# Substitutions in a minibinder against a Hydrogenibacillus DUF1499 protein

The target is a DUF1499 domain-containing protein from Hydrogenibacillus.

Target sequence: MTERAVPGPGYWLSRLVLGREESRDDAPYPALRTRYYREPKRRTFEAAKVLVEAGVFGLRPVHVDGERGEIVALRRTRWGTIDVTLTVYALQPFESAVDMLTARRGALGDFGAGYRLIAAMFRALDGRLRPAEPLR

Starting minibinder: MNRHEKVFSIAFFLAFRFSKYLSDEEYAKLLRYLRKAQNRIPNPTREDLRFLFENFLGKKLFKKVEPEFDEEVKKL

Here is the predicted structure of the unmutated complex.
């Protein structure tokens, strides 16, 4: 399977009508792939919580559930509201994973905002946490 | 059936058995969680399964299902 560093024009055109974006293990773009860290869930969750509570990327927390590893936030822009869910999974005592889901409210697409938000959050987390070894 | 497959077949069986305590959305999340663990844990043990279910269900719900969990993981 050929990996692409950034999405091409077809992807960006689709964002005129698609309002939902998510990270996944099999995402076509590296920026949207599930992050795995050599960190306990608690540390990974606190790193994400600190970023969201600090308001980075325009996020405001709506609900923070440390037991379930979920942060619900929103981002208000002059062009709409984006609902954001970040989930942290405990895989092993010192291995955790992070996924994100974004959904712009309304009938129009997100114009690429979901991709950019997920990529930016993952870049911030990657700078704060130790990456896990990839599986072969 | 190898040990990795055997351990996770029990995990998915337990997920199905415990689904009566979960909404459809929560059950889907549990299955996704176990699939991630299946891909990340090369030599899983019953202690790994306990870790996963306790972390997903939380301490309160896990204590409710712990007898059934223990019964099934004895098969390992």
């Amino acid at each position: 399977m050929t990996e692409r560093a950034v999405p091409g024009p077809g992807y960006w055109l689709s964002r005129l009508v698609l309002g939902r974006e998510e990270s996944r293990d099999d995402a076509p773009y590296p920026a949207l792939r599930t992050r795995y860290y050599r960190e306990p869930k608690r540390r990974t969750f606190e790193a994400a919580k600190v970023l969201v509570e600090a308001g980075v990327f325009g996020l405001r927390p709506v609900h923070v559930d440390g037991e379930r590893g979920e942060i619900v936030a929103l981002r208000r822009t002059r062009w709409g509201t984006i609902d954001v869910t970040l989930t942290v999974y405990a895989l092993q005592p010192f291995e955790s994973a992070v996924d994100m889901l974004t959904a712009r409210r309304g009938a129009l697409g997100d114009f690429g905002a979901g991709y950019r938000l997920i990529a930016a959050m993952f870049r911030a987390l990657d700078g704060r946490l130790r990456p896990a070894e990839p599986l072969r | 059936m190898n040990r990795h497959e055997k351990v996770f077949s029990i995990a998915f069986f337990l997920a199905f058995r415990f689904s009566k305590y979960l909404s459809d959305e929560e059950y889907a999340k549990l299955l996704r969680y176990l699939r991630k663990a299946q891909n990340r844990i090369p030599n899983p043990t019953r202690e790994d399964l306990r870790f996963l279910f306790e972390n997903f269900l939380g301490k309160k719900l896990f204590k409710k299902v712990e007898p059934e969990f223990d019964e099934e993981v004895k098969k390992l």

All structures and binding effects described here come from computational prediction, not laboratory measurement.

1. What does G58D do in a binder loop? Prediction: affinity is about unchanged. Gly58 only grazes the target's Glu67, and the aspartate finds no steady partner. The starting design remains the template, the best design so far.

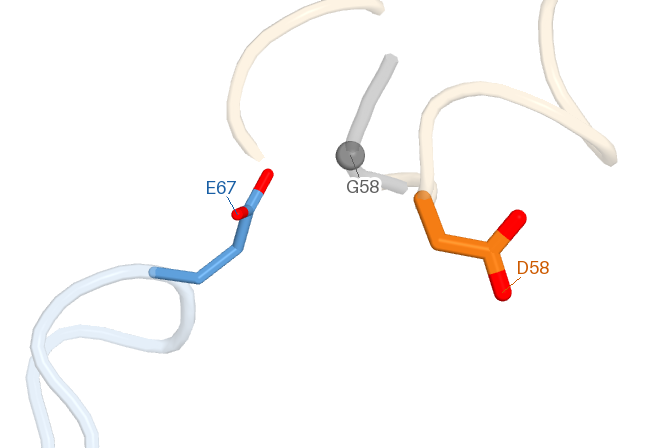
G58D near target Glu67, with the old side chain in gray, the new one in orange and the target's residues in blue. In every panel, a dashed line is a polar contact in that particular model; only those that persist from model to model count as bonds in the text.

2. How does R32F fare in the binder's helix 2? Prediction: it underperforms in silico. Arg32 has no steady target contact, whereas Phe32 packs against the target's Tyr89. Meanwhile, binder Tyr33 loses touch with target Leu91. This exchange does not clearly explain the loss, and arginine stays.

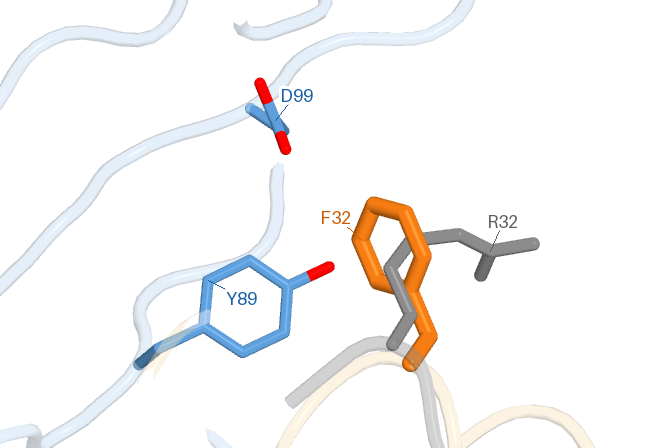
R32F with target Tyr89 and Asp99.

3. What happens when K36D and R40N in helix 2 join L52Q in helix 3? Prediction: a large loss, with no reliable pose. In the template, Lys36 forms salt bridges with the target's Asp25 and Asp99, Arg40 pairs with target Glu95, and Leu52 rests on target Leu91. Removing two positive charges and placing an acid among acids plausibly hurts, though no substitution is isolated. All are dropped.

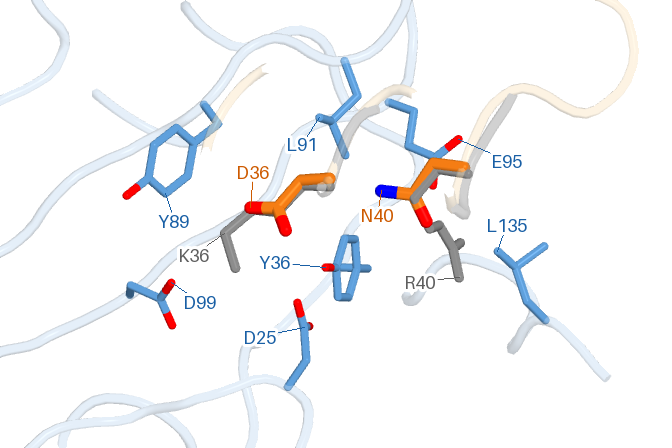
R40N and K36D overlaid on the template's pose, with target residues including Asp25, Glu95 and Asp99.

4. What about K36Y alone? Prediction: the variant comes out ahead and becomes the template. The binder's new Tyr36 gives up lysine's salt bridges but packs against target Asp25, Thr34, Tyr89 and Asp99, hydrogen bonding to Thr34 and Asp99. Binder Arg32 now forms salt bridges with target Glu22 and Asp99 and a hydrogen bond to the Ser23 backbone. The ring seems to suit this polar patch by combining a broad face with a hydroxyl, while arginine takes over the charge pairing.

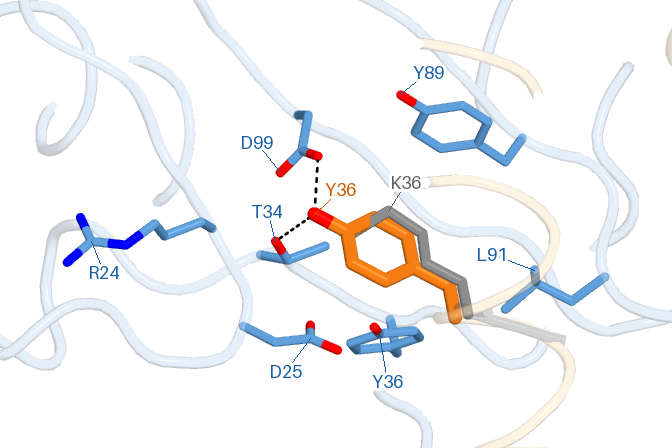
K36Y with target residues including Asp25, Thr34, Tyr89 and Asp99.

5. How do E25T, Y33F and N39K act together in helix 2? Prediction: affinity is higher, and all three enter the template. Binder position 25 has no steady contact either way. Phe33 loses tyrosine's hydrogen bond to the target's Ala90 backbone but still packs on Tyr89, Ala90 and Leu91. Lys39 makes a salt bridge with target Asp25, which Asn39 only brushed. Binder Lys29 also gains a hydrogen bond to target Thr87, and binder Lys59 a backbone hydrogen bond to target Glu67. The new charge pair may help, but credit cannot be divided.

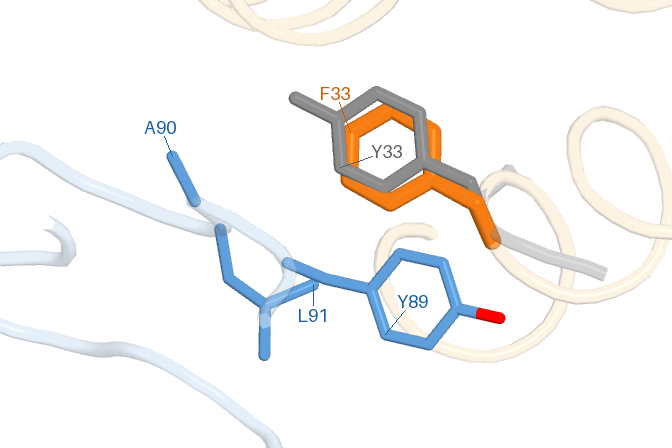
Y33F with target Tyr89, Ala90 and Leu91.

6. Does K6R in helix 1 matter? Prediction: essentially no change. Neither side chain holds a contact with the target. Binder Lys29 picks up packing against target Thr87 and Tyr89 without evident benefit, and the template stands.

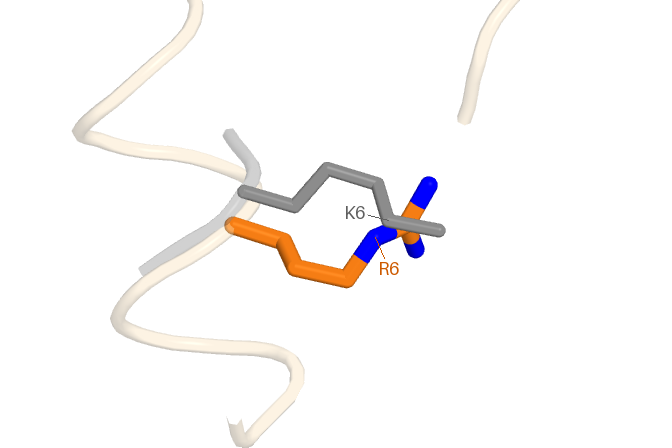
K6R, with no target residue near enough to draw.

7. What follows from Y36K with F51N and E54I in helix 3? Prediction: the variant falls far behind and is discarded. Lys36 recovers its salt bridges to target Asp25 and Asp99, but variant 4 already favored tyrosine here. Asn51 loses all of phenylalanine's packing on target Ala90, Leu91, Gln92 and Pro93, probably adding to the cost. Binder position 54 stays out of contact, and Lys29 loses its hydrogen bond to target Thr87.

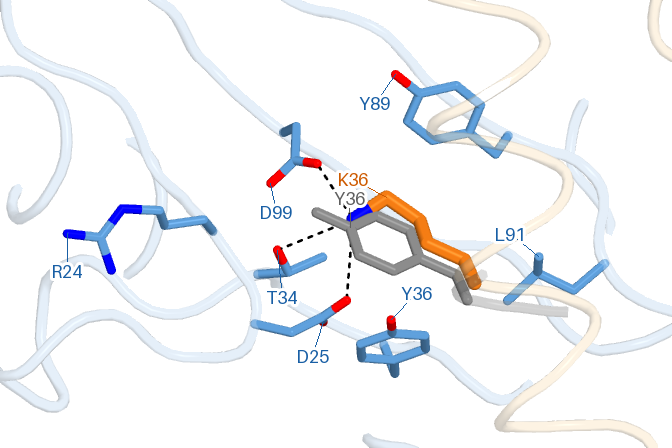
Y36K with target residues including Asp25, Thr34, Tyr89 and Asp99.

8. What is the effect of E26L in helix 2? Prediction: about level with the template, which is kept. Glu26's salt bridge with target Arg68 gives way to a glancing leucine contact. Binder Phe56 and Leu57 gain backbone hydrogen bonds to Arg68, and Lys29 packs on target Tyr89. The salt bridge is apparently dispensable or compensated.

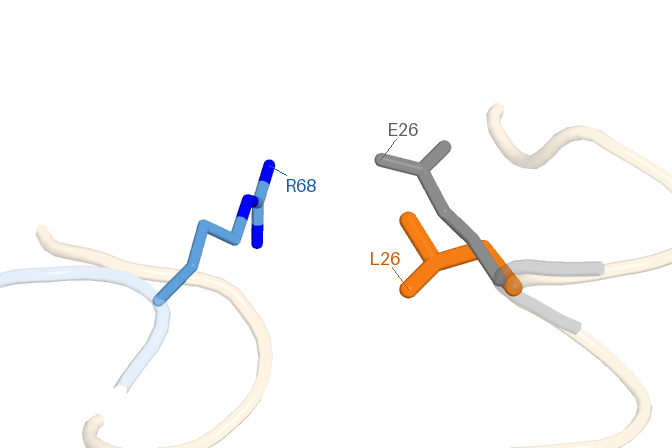
E26L with target Arg68.

9. How does R40Q combine with F56M in helix 3 and G58Y in the following loop? Prediction: affinity is far lower, and the pose is uncertain. Binder Phe56 and Gly58 only skim the target. Arg40, however, packs on target Tyr36, Leu91, Glu95 and Leu135, pairs with Glu95's charge and hydrogen bonds to the Glu133 backbone. Shorter, neutral glutamine is unlikely to do all that, making it the leading suspect. None is kept.

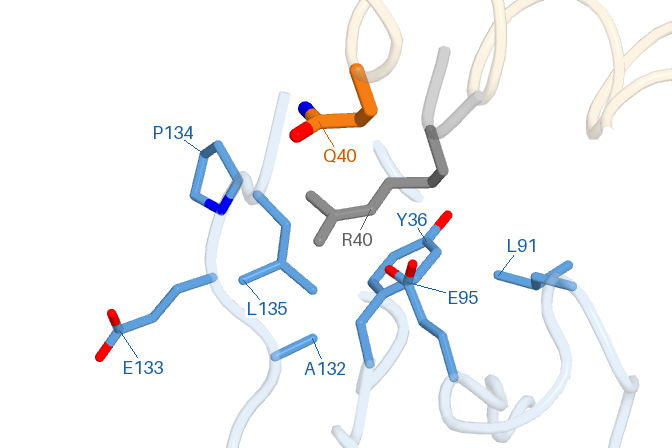
R40Q with target residues including Tyr36, Leu91, Glu95 and Leu135.

10. What do R40F, F51W and L52M yield? Prediction: the variant underperforms badly in silico, without a trustworthy pose. Phenylalanine offers bulk but cannot supply Arg40's salt bridge or side-chain hydrogen bond. The other substitutions reshape the binder's packing around target Leu91, so the cause may be shared. The template is unchanged.

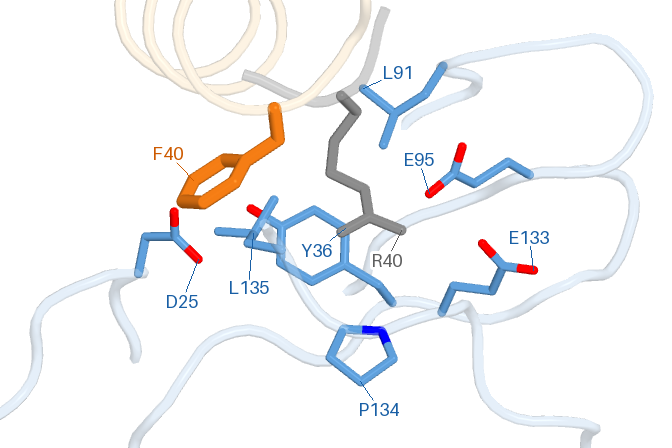
R40F overlaid on the template's pose, with target residues including Leu91, Glu95 and Glu133.

11. What about R32E with L52A and, in helix 4, L61R? Prediction: a large loss, and no pose can be trusted. Glu32 would face target Glu22 and Asp99, arginine's former partners, probably turning attraction into repulsion. Ala52 offers less surface to target Leu91. Binder Leu61 has no steady target contact, though a charge there might disturb the fold. The set is dropped.

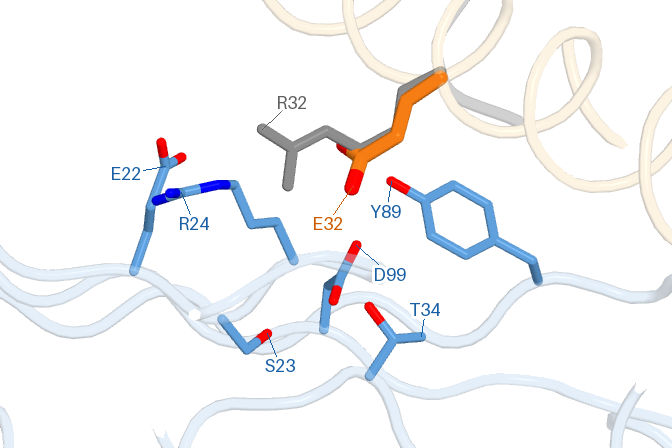
R32E overlaid on the template's pose, with target residues including Glu22, Ser23 and Asp99.

12. How does L57F in helix 3 fare? Prediction: it comes out far behind and is not adopted. Leu57 just grazes target Arg68, Phe57 makes no steady contact, and binder Lys59 loses its backbone hydrogen bond to target Glu67. These small changes hardly explain so large a drop.

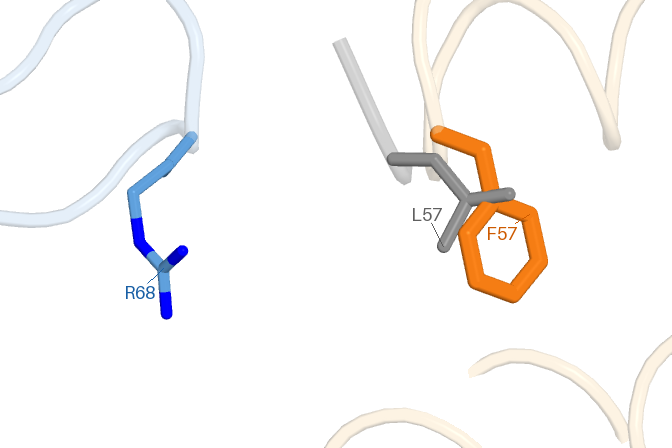
L57F with target Arg68.

13. And L57F together with F16E in helix 1 and F33L in helix 2? Prediction: this variant outperforms the template in silico and replaces it. Binder Glu16 and Phe57 have no steady target contacts, and neither did Phe16. Leu33 keeps phenylalanine's packing on target Tyr89 but lets go of Ala90 and Leu91, while binder Lys29 gains packing on target Thr87. The contacts do not account for the gain. Since L57F alone was costly, its effect evidently depends on context. Perhaps the other substitutions make room for its ring within the binder.

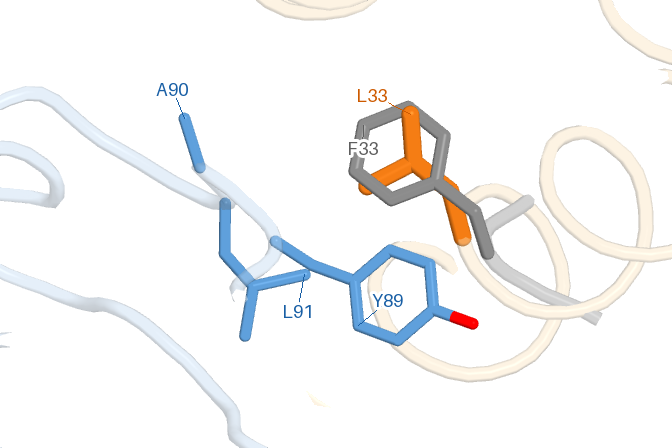
F33L with target Tyr89, Ala90 and Leu91.

14. Does D48T in helix 3 make a difference? Prediction: affinity holds about steady. Neither residue engages the target consistently, so the lost charge seems unimportant. The template keeps Asp48.

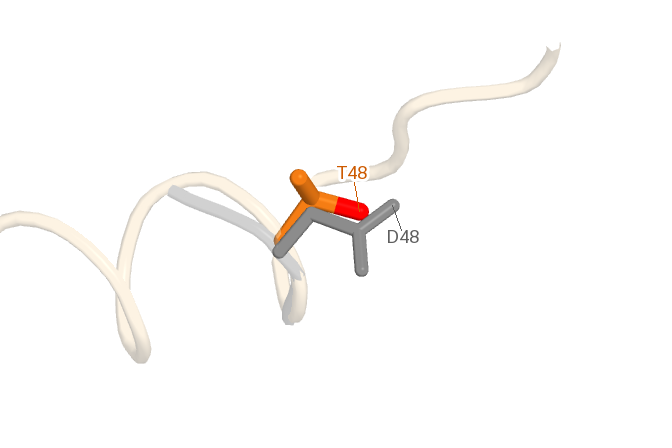
D48T, with no target residue near enough to draw.

15. What comes of L33E, Y36H and F51Q? Prediction: affinity is much lower, with no dependable pose. Glu33 puts a charge where leucine packed on target Tyr89. His36 lacks the reach of tyrosine's hydroxyl toward target Thr34 and Asp99, and Gln51 removes the ring lying along target Ala90 to Pro93. Any of these could contribute, and none is retained.

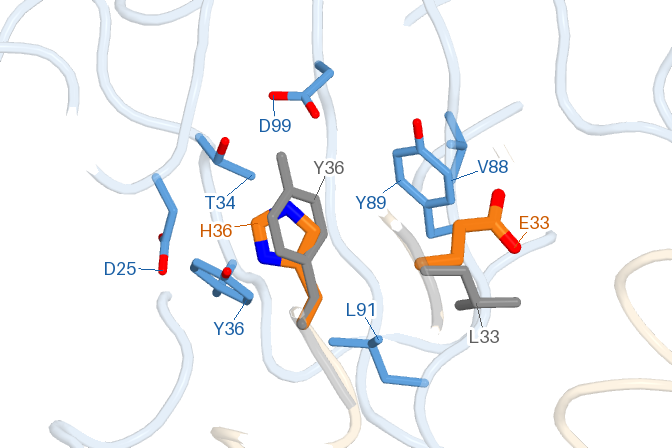
Y36H and L33E overlaid on the template's pose, with target residues including Thr34, Tyr89 and Asp99.

16. What does E26Q do in helix 2? Prediction: no appreciable change. In this template Glu26 only brushes target Arg68, as does glutamine. As in variant 8, the charge looks optional, and the template stays.

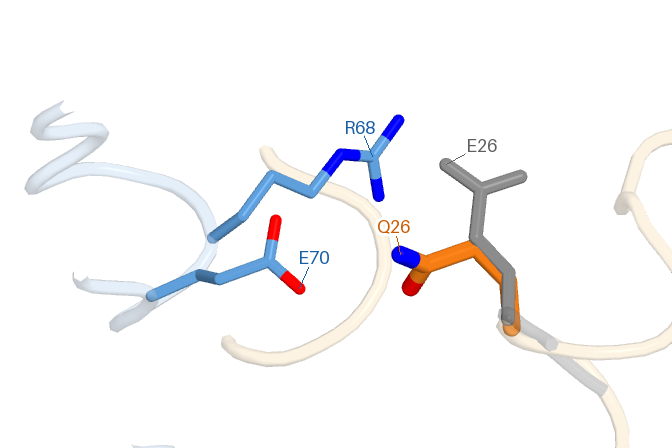
E26Q with target Arg68 and Glu70.

17. How do R32L, L33E and F51W fare together? Prediction: the variant comes out behind, in a different pose. Leu32 packs on target Glu70, Val72 and Thr85 in place of arginine's bonds to Glu22, Ser23 and Asp99. Glu33 leaves target Tyr89 and merely grazes Arg68, and Trp51 has no steady contact. Losing several anchors at once probably lets the binder shift. These substitutions are dropped.

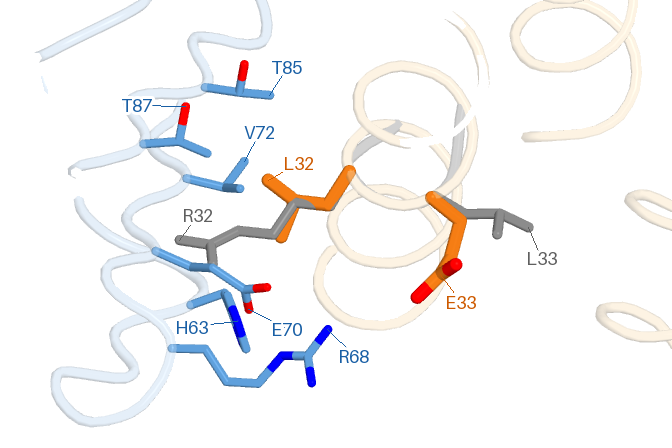
R32L and L33E, with the template overlaid on the variant's pose and target residues including Arg68, Glu70, Val72 and Thr85.

The best design overall is variant 13, which carries F16E, E25T, F33L (following Y33F), K36Y, N39K and L57F. It comes out far ahead of the start in the prediction, with a confidently modelled interface.

Final minibinder: MNRHEKVFSIAFFLAERFSKYLSDTEYAKLLRLLRYAQKRIPNPTREDLRFLFENFFGKKLFKKVEPEFDEEVKKL

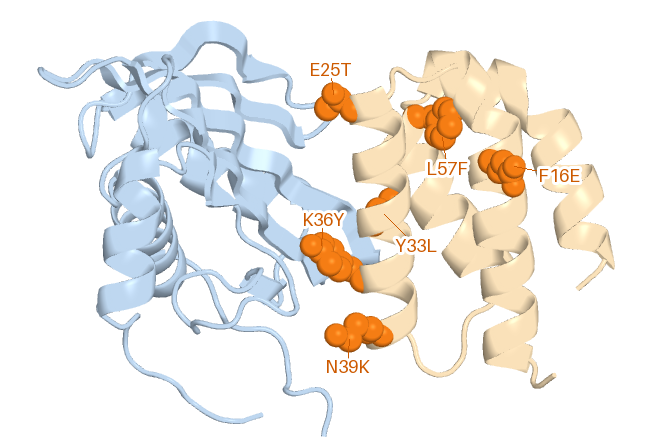
The final complex, with the target in pale blue, the binder in pale orange and side chains that differ from the start as orange spheres.

So what does this target want? The predictions favor a helix 2 that meets its acidic residues with positive charges: binder Lys29 for target Glu70, Arg32 for Glu22 and Asp99, Lys39 for Asp25, and Arg40 for Glu95. Among these, binder position 36 does better with tyrosine than lysine, packing and hydrogen bonding at target Thr34 and Asp99.

They also favor nonpolar cover for the target's stretch from Tyr89 to Pro93. Binder Leu33 sits on Tyr89, Phe51 spans Ala90 to Pro93, and Leu52 meets Leu91, supported by Ile41 on Gln92 and Asn55 on Ala90. Binder positions 6, 26, 48 and 58 tolerate the single substitutions tried.

The predictions argue against acids at binder positions 32, 33 and 36, and against replacing Arg40, Phe51 or Leu52, although that evidence comes from combined substitutions. Phenylalanine at 32 is disfavored even alone, and at 57 it is favored only in the company of Glu16 and Leu33.